User: The target is a DUF7079 domain-containing protein from Pseudomonas, possibly just one domain of it: MDLVDANRVQVWQALSELFLDTEMGDTTYEWVAQRISQSGYTLQQLQSILWNEVYPVLQGNLKSMVGEWAGWTDEFLVEHIVVREYAATAPHNSRIGEEINRCWEQIVVRLAPR

The starting design is a 65-residue minibinder: QSLEEFLEYLERRSAASLLRRLRIQALFIEAEEEGEDLDEEDREVARQAREYYPYYLRYYRRLQQ

What is the site like?

Reply: The target offers acidic side chains (Asp21, Glu23, Glu98, Glu99), basic ones (Lys63, Arg95, Arg102) and hydrophobic ones (Leu62, Met65, Val66, Trp69, Ile96). The binder's second helix makes most of the contacts, flanked by its first and third. All structures and binding effects here are computed, not measured. Each design is compared with the parent sequence, the best one so far.

User: What do L19N, I24R and V45D do?

Reply: They are predicted to be very harmful, leaving no reliable model of the complex. The binder's Leu19 only grazes target Glu23, but Ile24 rests on target Ile96 and Glu99, and Val45 on target Lys63. Putting charges into those packed positions may be the problem.

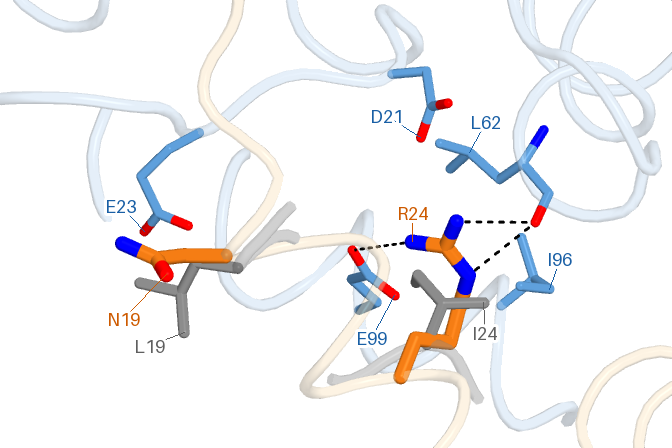
I24R and L19N near target Glu23, Ile96 and Glu99, with old side chains gray, new ones orange and target residues blue. Dashes in these pictures mark polar contacts in a single prediction; the discussion ignores those that don't recur across predictions.

User: And Y9F, I24V and L27I?

Reply: This combination is predicted to be harmful. In the first helix, Phe9 still lies against target Val66 and Trp69 but lacks the hydroxyl that hydrogen-bonds to target Asp21. In the second, the smaller Val24 trades target Ile96 and Glu99 for Leu62, while Ile27 keeps target Arg95 and adds Glu99. The lost hydrogen bond is one plausible cost.

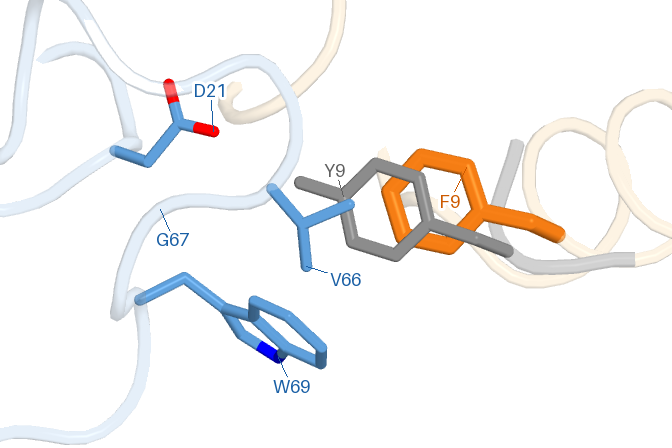
Y9F beside target Asp21, Val66 and Trp69.

User: What about R23Q with E34R?

Reply: The pair is predicted to be severely harmful, and no dependable binding mode emerges. The binder's Arg23 forms salt bridges with target Glu23 and Glu99, and its Glu34 with target Arg95. Neutralizing one and reversing the other probably spoils the charge match at both ends of the second helix.

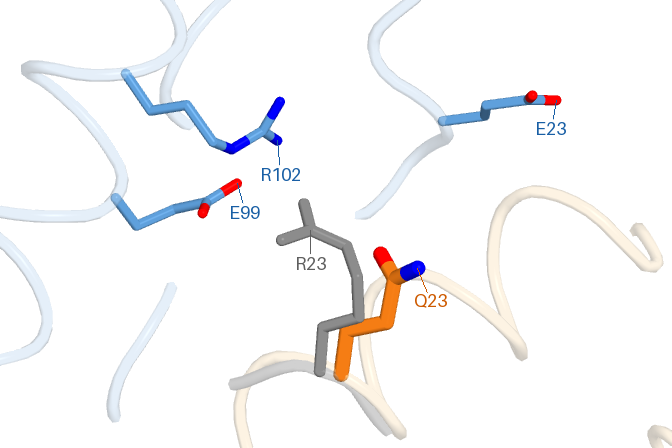
R23Q with target Glu23, Glu99 and Arg102.

User: How do F6S, R20K and F28L fare?

Reply: They too are predicted to be very harmful, with the binder's placement uncertain. In the parent sequence, Phe6 covers target Met65 and Val66, and Phe28 meets target Lys63, Arg95 and Ile96. Arg20 hydrogen-bonds to the target backbone at Leu18 and Leu20 and pairs with Glu99. Any of these could matter.

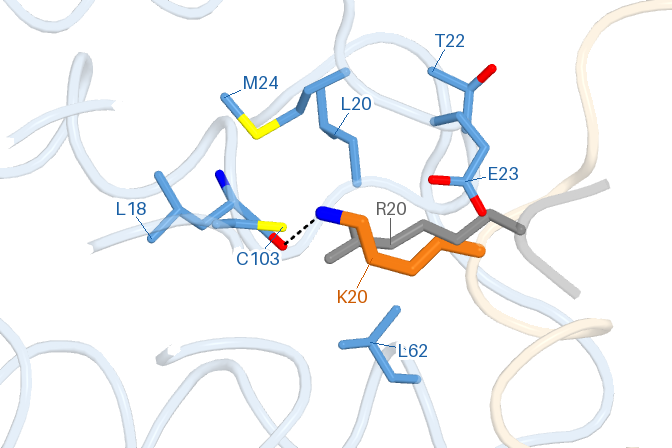
R20K among target Leu18, Leu20, Thr22 and Glu23.

User: What happens with A16S, S17Q and A31G?

Reply: Together they are predicted to be harmful. Ser16 adds hydrogen bonds to target Thr22 and Glu23, but Gln17 gives up the bond to target Asp21's backbone to lie against Thr22 and Trp69. Gly31 nearly loses touch with target Arg95, and glycine may also loosen the second helix.

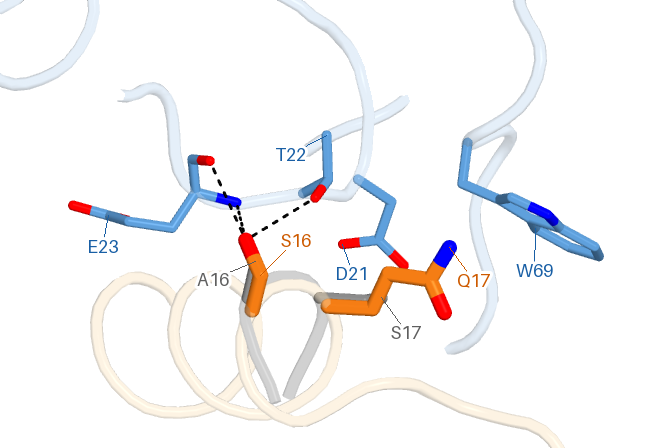
S17Q and A16S near target Asp21, Thr22, Glu23 and Trp69.

User: And L19R alone?

Reply: It is predicted to be helpful, so this design becomes the parent sequence. Like the leucine, the binder's Arg19 only brushes target Glu23, so direct contacts don't explain the gain. A positive charge near the target's acidic patch may help from a distance.

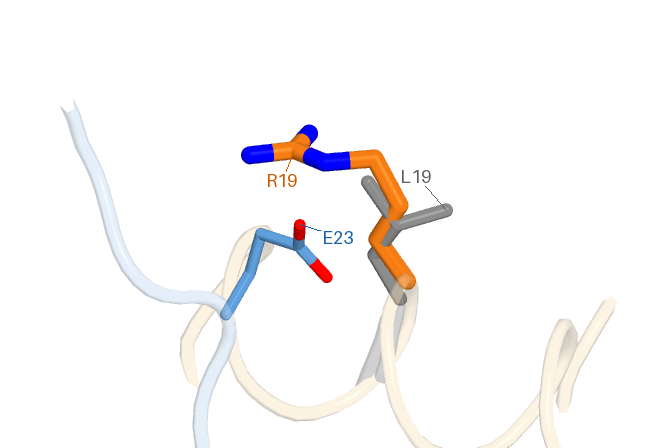
L19R next to target Glu23.

User: What does R23S do?

Reply: The substitution is predicted to be harmful. Serine makes no lasting contact, so the salt bridges to target Glu23 and Glu99 disappear. The binder's Arg19 now pairs with target Glu23, but apparently cannot compensate. Arg23 seems worth keeping despite the nearby positive charge of target Arg102.

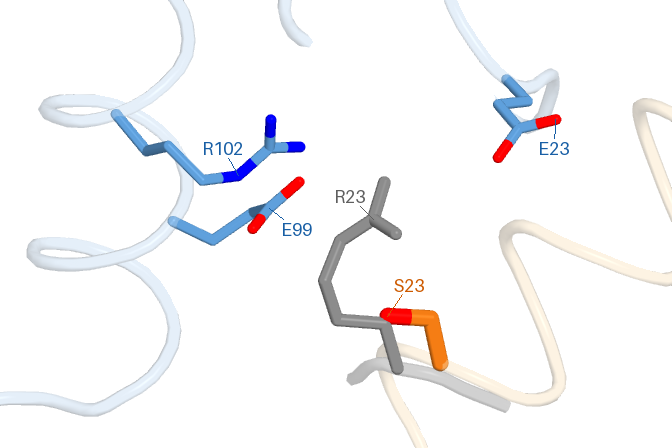
R23S facing target Glu23, Glu99 and Arg102.

User: How about R20K with I24L?

Reply: This design is also predicted to be harmful. The binder's Leu24 touches target Leu62, as Ile24 does in the current parent sequence. Lys20 bonds to the target backbone at Leu20 and Thr22, but loses Leu18, Leu62 and the Glu99 salt bridge. Lysine probably cannot span as many partners as arginine's broad guanidinium group.

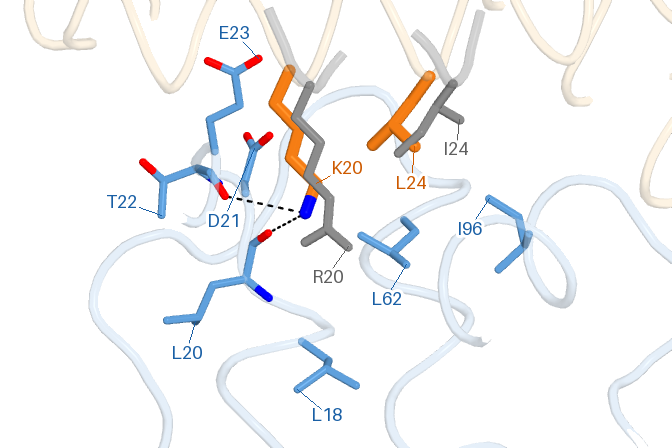
R20K and I24L with target Leu18, Leu20, Thr22 and Leu62.

User: What comes of D37E and Y56F?

Reply: They are predicted to be helpful, and both are carried forward. Binder position 37, in a loop, stays clear of the target. In the third helix, Phe56 replaces a hydrogen bond to target Met65's backbone with packing against that residue. A nonpolar ring may suit methionine better, though neither substitution is tested alone.

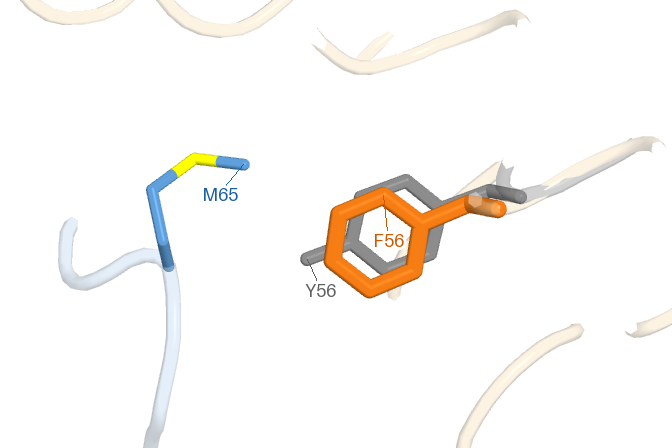
Y56F against target Met65.

User: And Q25V with F28W?

Reply: These are predicted to be strongly harmful. Binder position 25 only skims target Met65 either way. Trp28 keeps target Ile96 but trades Arg95 for Lys63, and the binder's Arg20 loses target Leu62. The larger ring may fit poorly, and valine is unfavorable in helices.

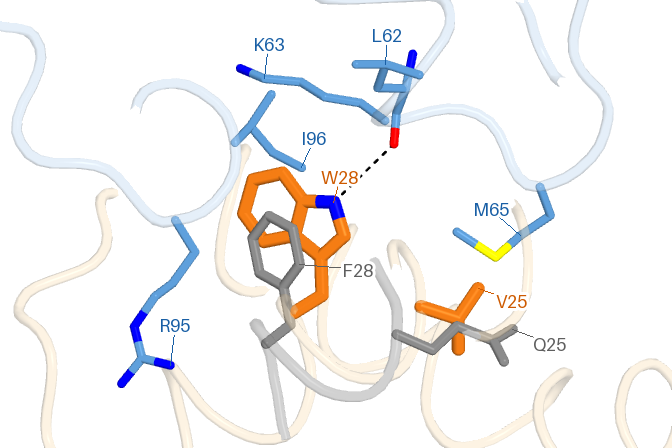
F28W and Q25V near target Lys63, Met65, Arg95 and Ile96.

User: What about R23I and A31I?

Reply: That pair is predicted to be very harmful as well. The binder's Ile23 loses the salt bridge to target Glu23 and hardly reaches it, while Ile31 contacts target Arg95 as alanine does. The missing charge probably contributes, as with R23S, and β-branched residues may strain the helix.

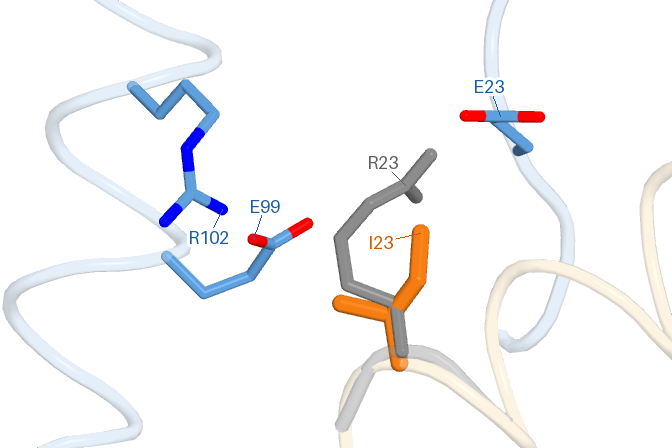
R23I with target Glu23, Glu99 and Arg102.

User: How do S17V, R21K and L27R do?

Reply: The set is predicted to be helpful and gives a new parent sequence. The binder's Val17 swaps a backbone hydrogen bond to target Asp21 for packing there. Lys21 keeps the salt bridge to Asp21 and the bond to target Ser64's backbone, loses the one to Leu62, and adds contact with Met65. Arg27 still leans on target Arg95 and gains salt bridges to Glu98 and Glu99. That charge match is a plausible reason, but it isn't isolated.

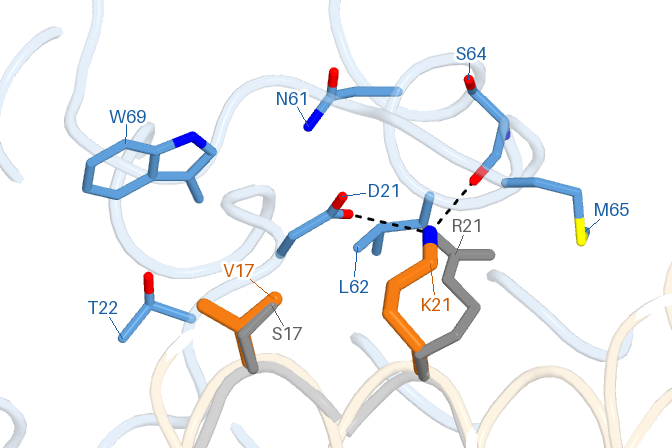
R21K and S17V beside target Asp21, Thr22, Ser64 and Met65.

User: What of Q25V with A31Q?

Reply: The design is predicted to be highly harmful. The binder's Val25 keeps contact with target Met65, and Gln31 even adds a hydrogen bond to target Arg95, so these contacts don't explain it. The binder's Arg27 does lose packing on target Glu99 and sits close to the like charge of Arg95.

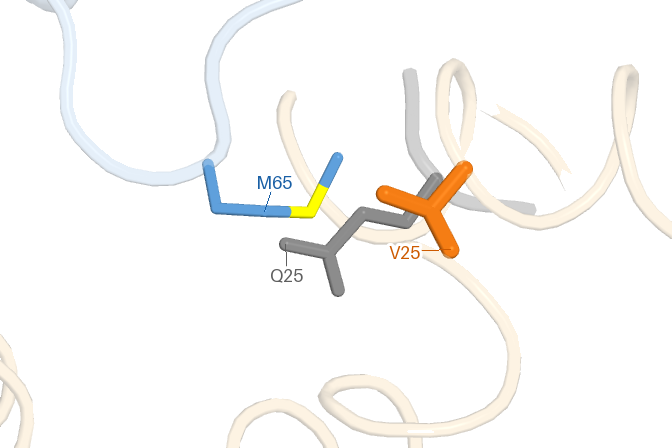
Q25V next to target Met65.

User: And Q1S?

Reply: It is predicted to be harmless, with no real gain, so the parent sequence stands. Neither residue at the binder's N-terminus holds a contact with the target in this comparison.

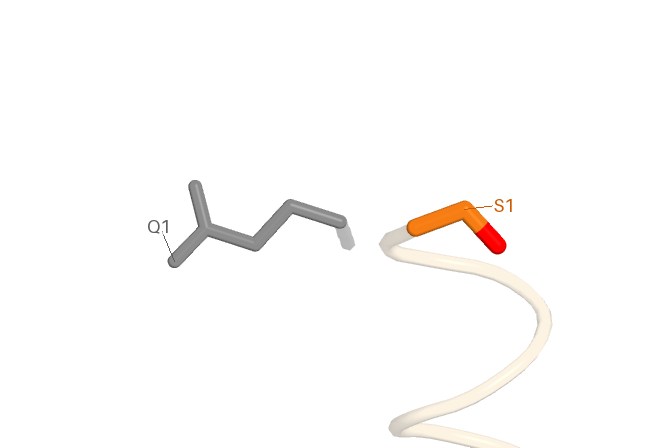
Q1S, with no target residue close enough to be drawn.

User: What do F6V and E32A do?

Reply: Together they are predicted to be helpful, and both are kept. The binder's Val6 touches target Val66 more lightly than phenylalanine does, and position 32 makes no stable contact. However, the binder's Gln1 now settles against target Met65 and Val66, and Tyr9 regains a hydrogen bond to target Asp21. The smaller side chain may let the first helix reseat, or alanine may steady the second.

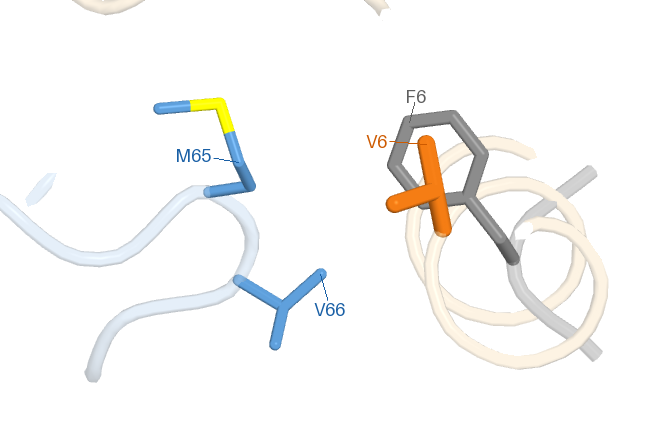
F6V near target Met65 and Val66.

User: How about Y9F with E36T?

Reply: The pair is predicted to be harmful. The binder's Phe9 lies against target Val66 and Trp69 but cannot hydrogen-bond to Asp21 or the Gly67 backbone. Thr36, in a loop, loses the salt bridge to target Arg95. Either loss could be responsible.

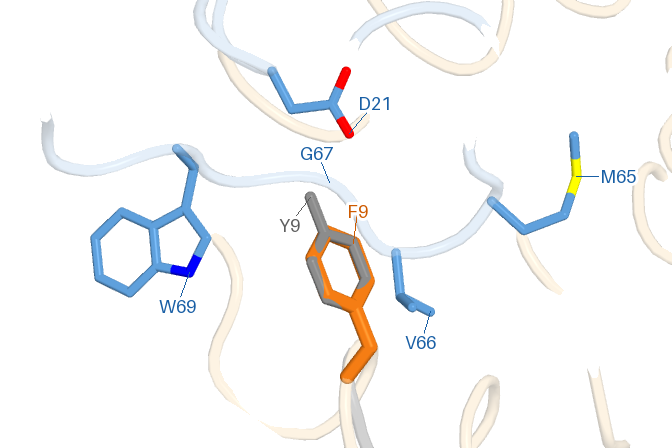
Y9F with target Asp21, Val66, Gly67 and Trp69.

User: Which design is best overall?

Reply: It is the one carrying F6V, S17V, L19R, R21K, L27R, E32A, D37E and Y56F: QSLEEVLEYLERRSAAVLRRKLRIQARFIEAAEEGEELDEEDREVARQAREYYPYFLRYYRRLQQ

It is predicted to be far better than the start, with a confidently modelled interface.

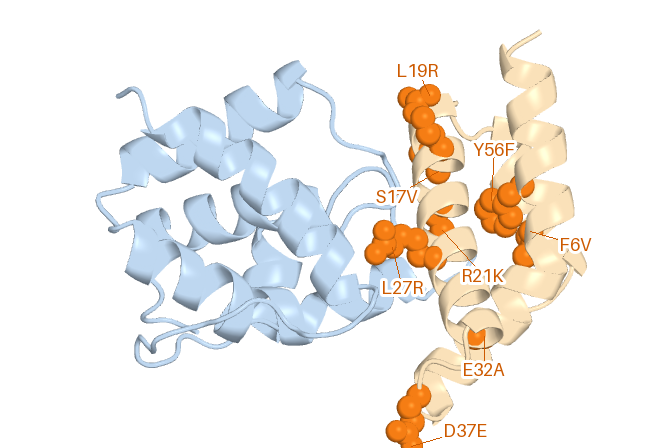
The final complex, with the target pale blue, the binder pale orange and side chains that differ from the start as orange spheres.

User: What does this target want from a binder?

Reply: The predictions favor positive side chains along the second helix, facing target Asp21, Glu23 and Glu99. Single substitutions support arginine at binder positions 19 and 23. Arg20 also bonds to the target backbone, while lysine serves at 21. Arg27 arrives in an improved design, but its salt bridges aren't evident in the final model.

The other preferences rest on combined substitutions or retained contacts. The binder's Glu36 pairs with target Arg95, and Glu41 and Asp42 with target Lys63. Nonpolar packing comes from the binder's Ile24, Phe28, Ala31 and Val45, with Tyr52 and Phe56 on target Met65. Tyr9 supplies both a ring and a hydrogen-bonding hydroxyl.

The predictions argue most clearly against removing the charge at binder position 23. Designs with lysine at 20, phenylalanine at 9, valine at 25, or any tested replacement at 24, 28 or 31 also fare worse, though always alongside other substitutions.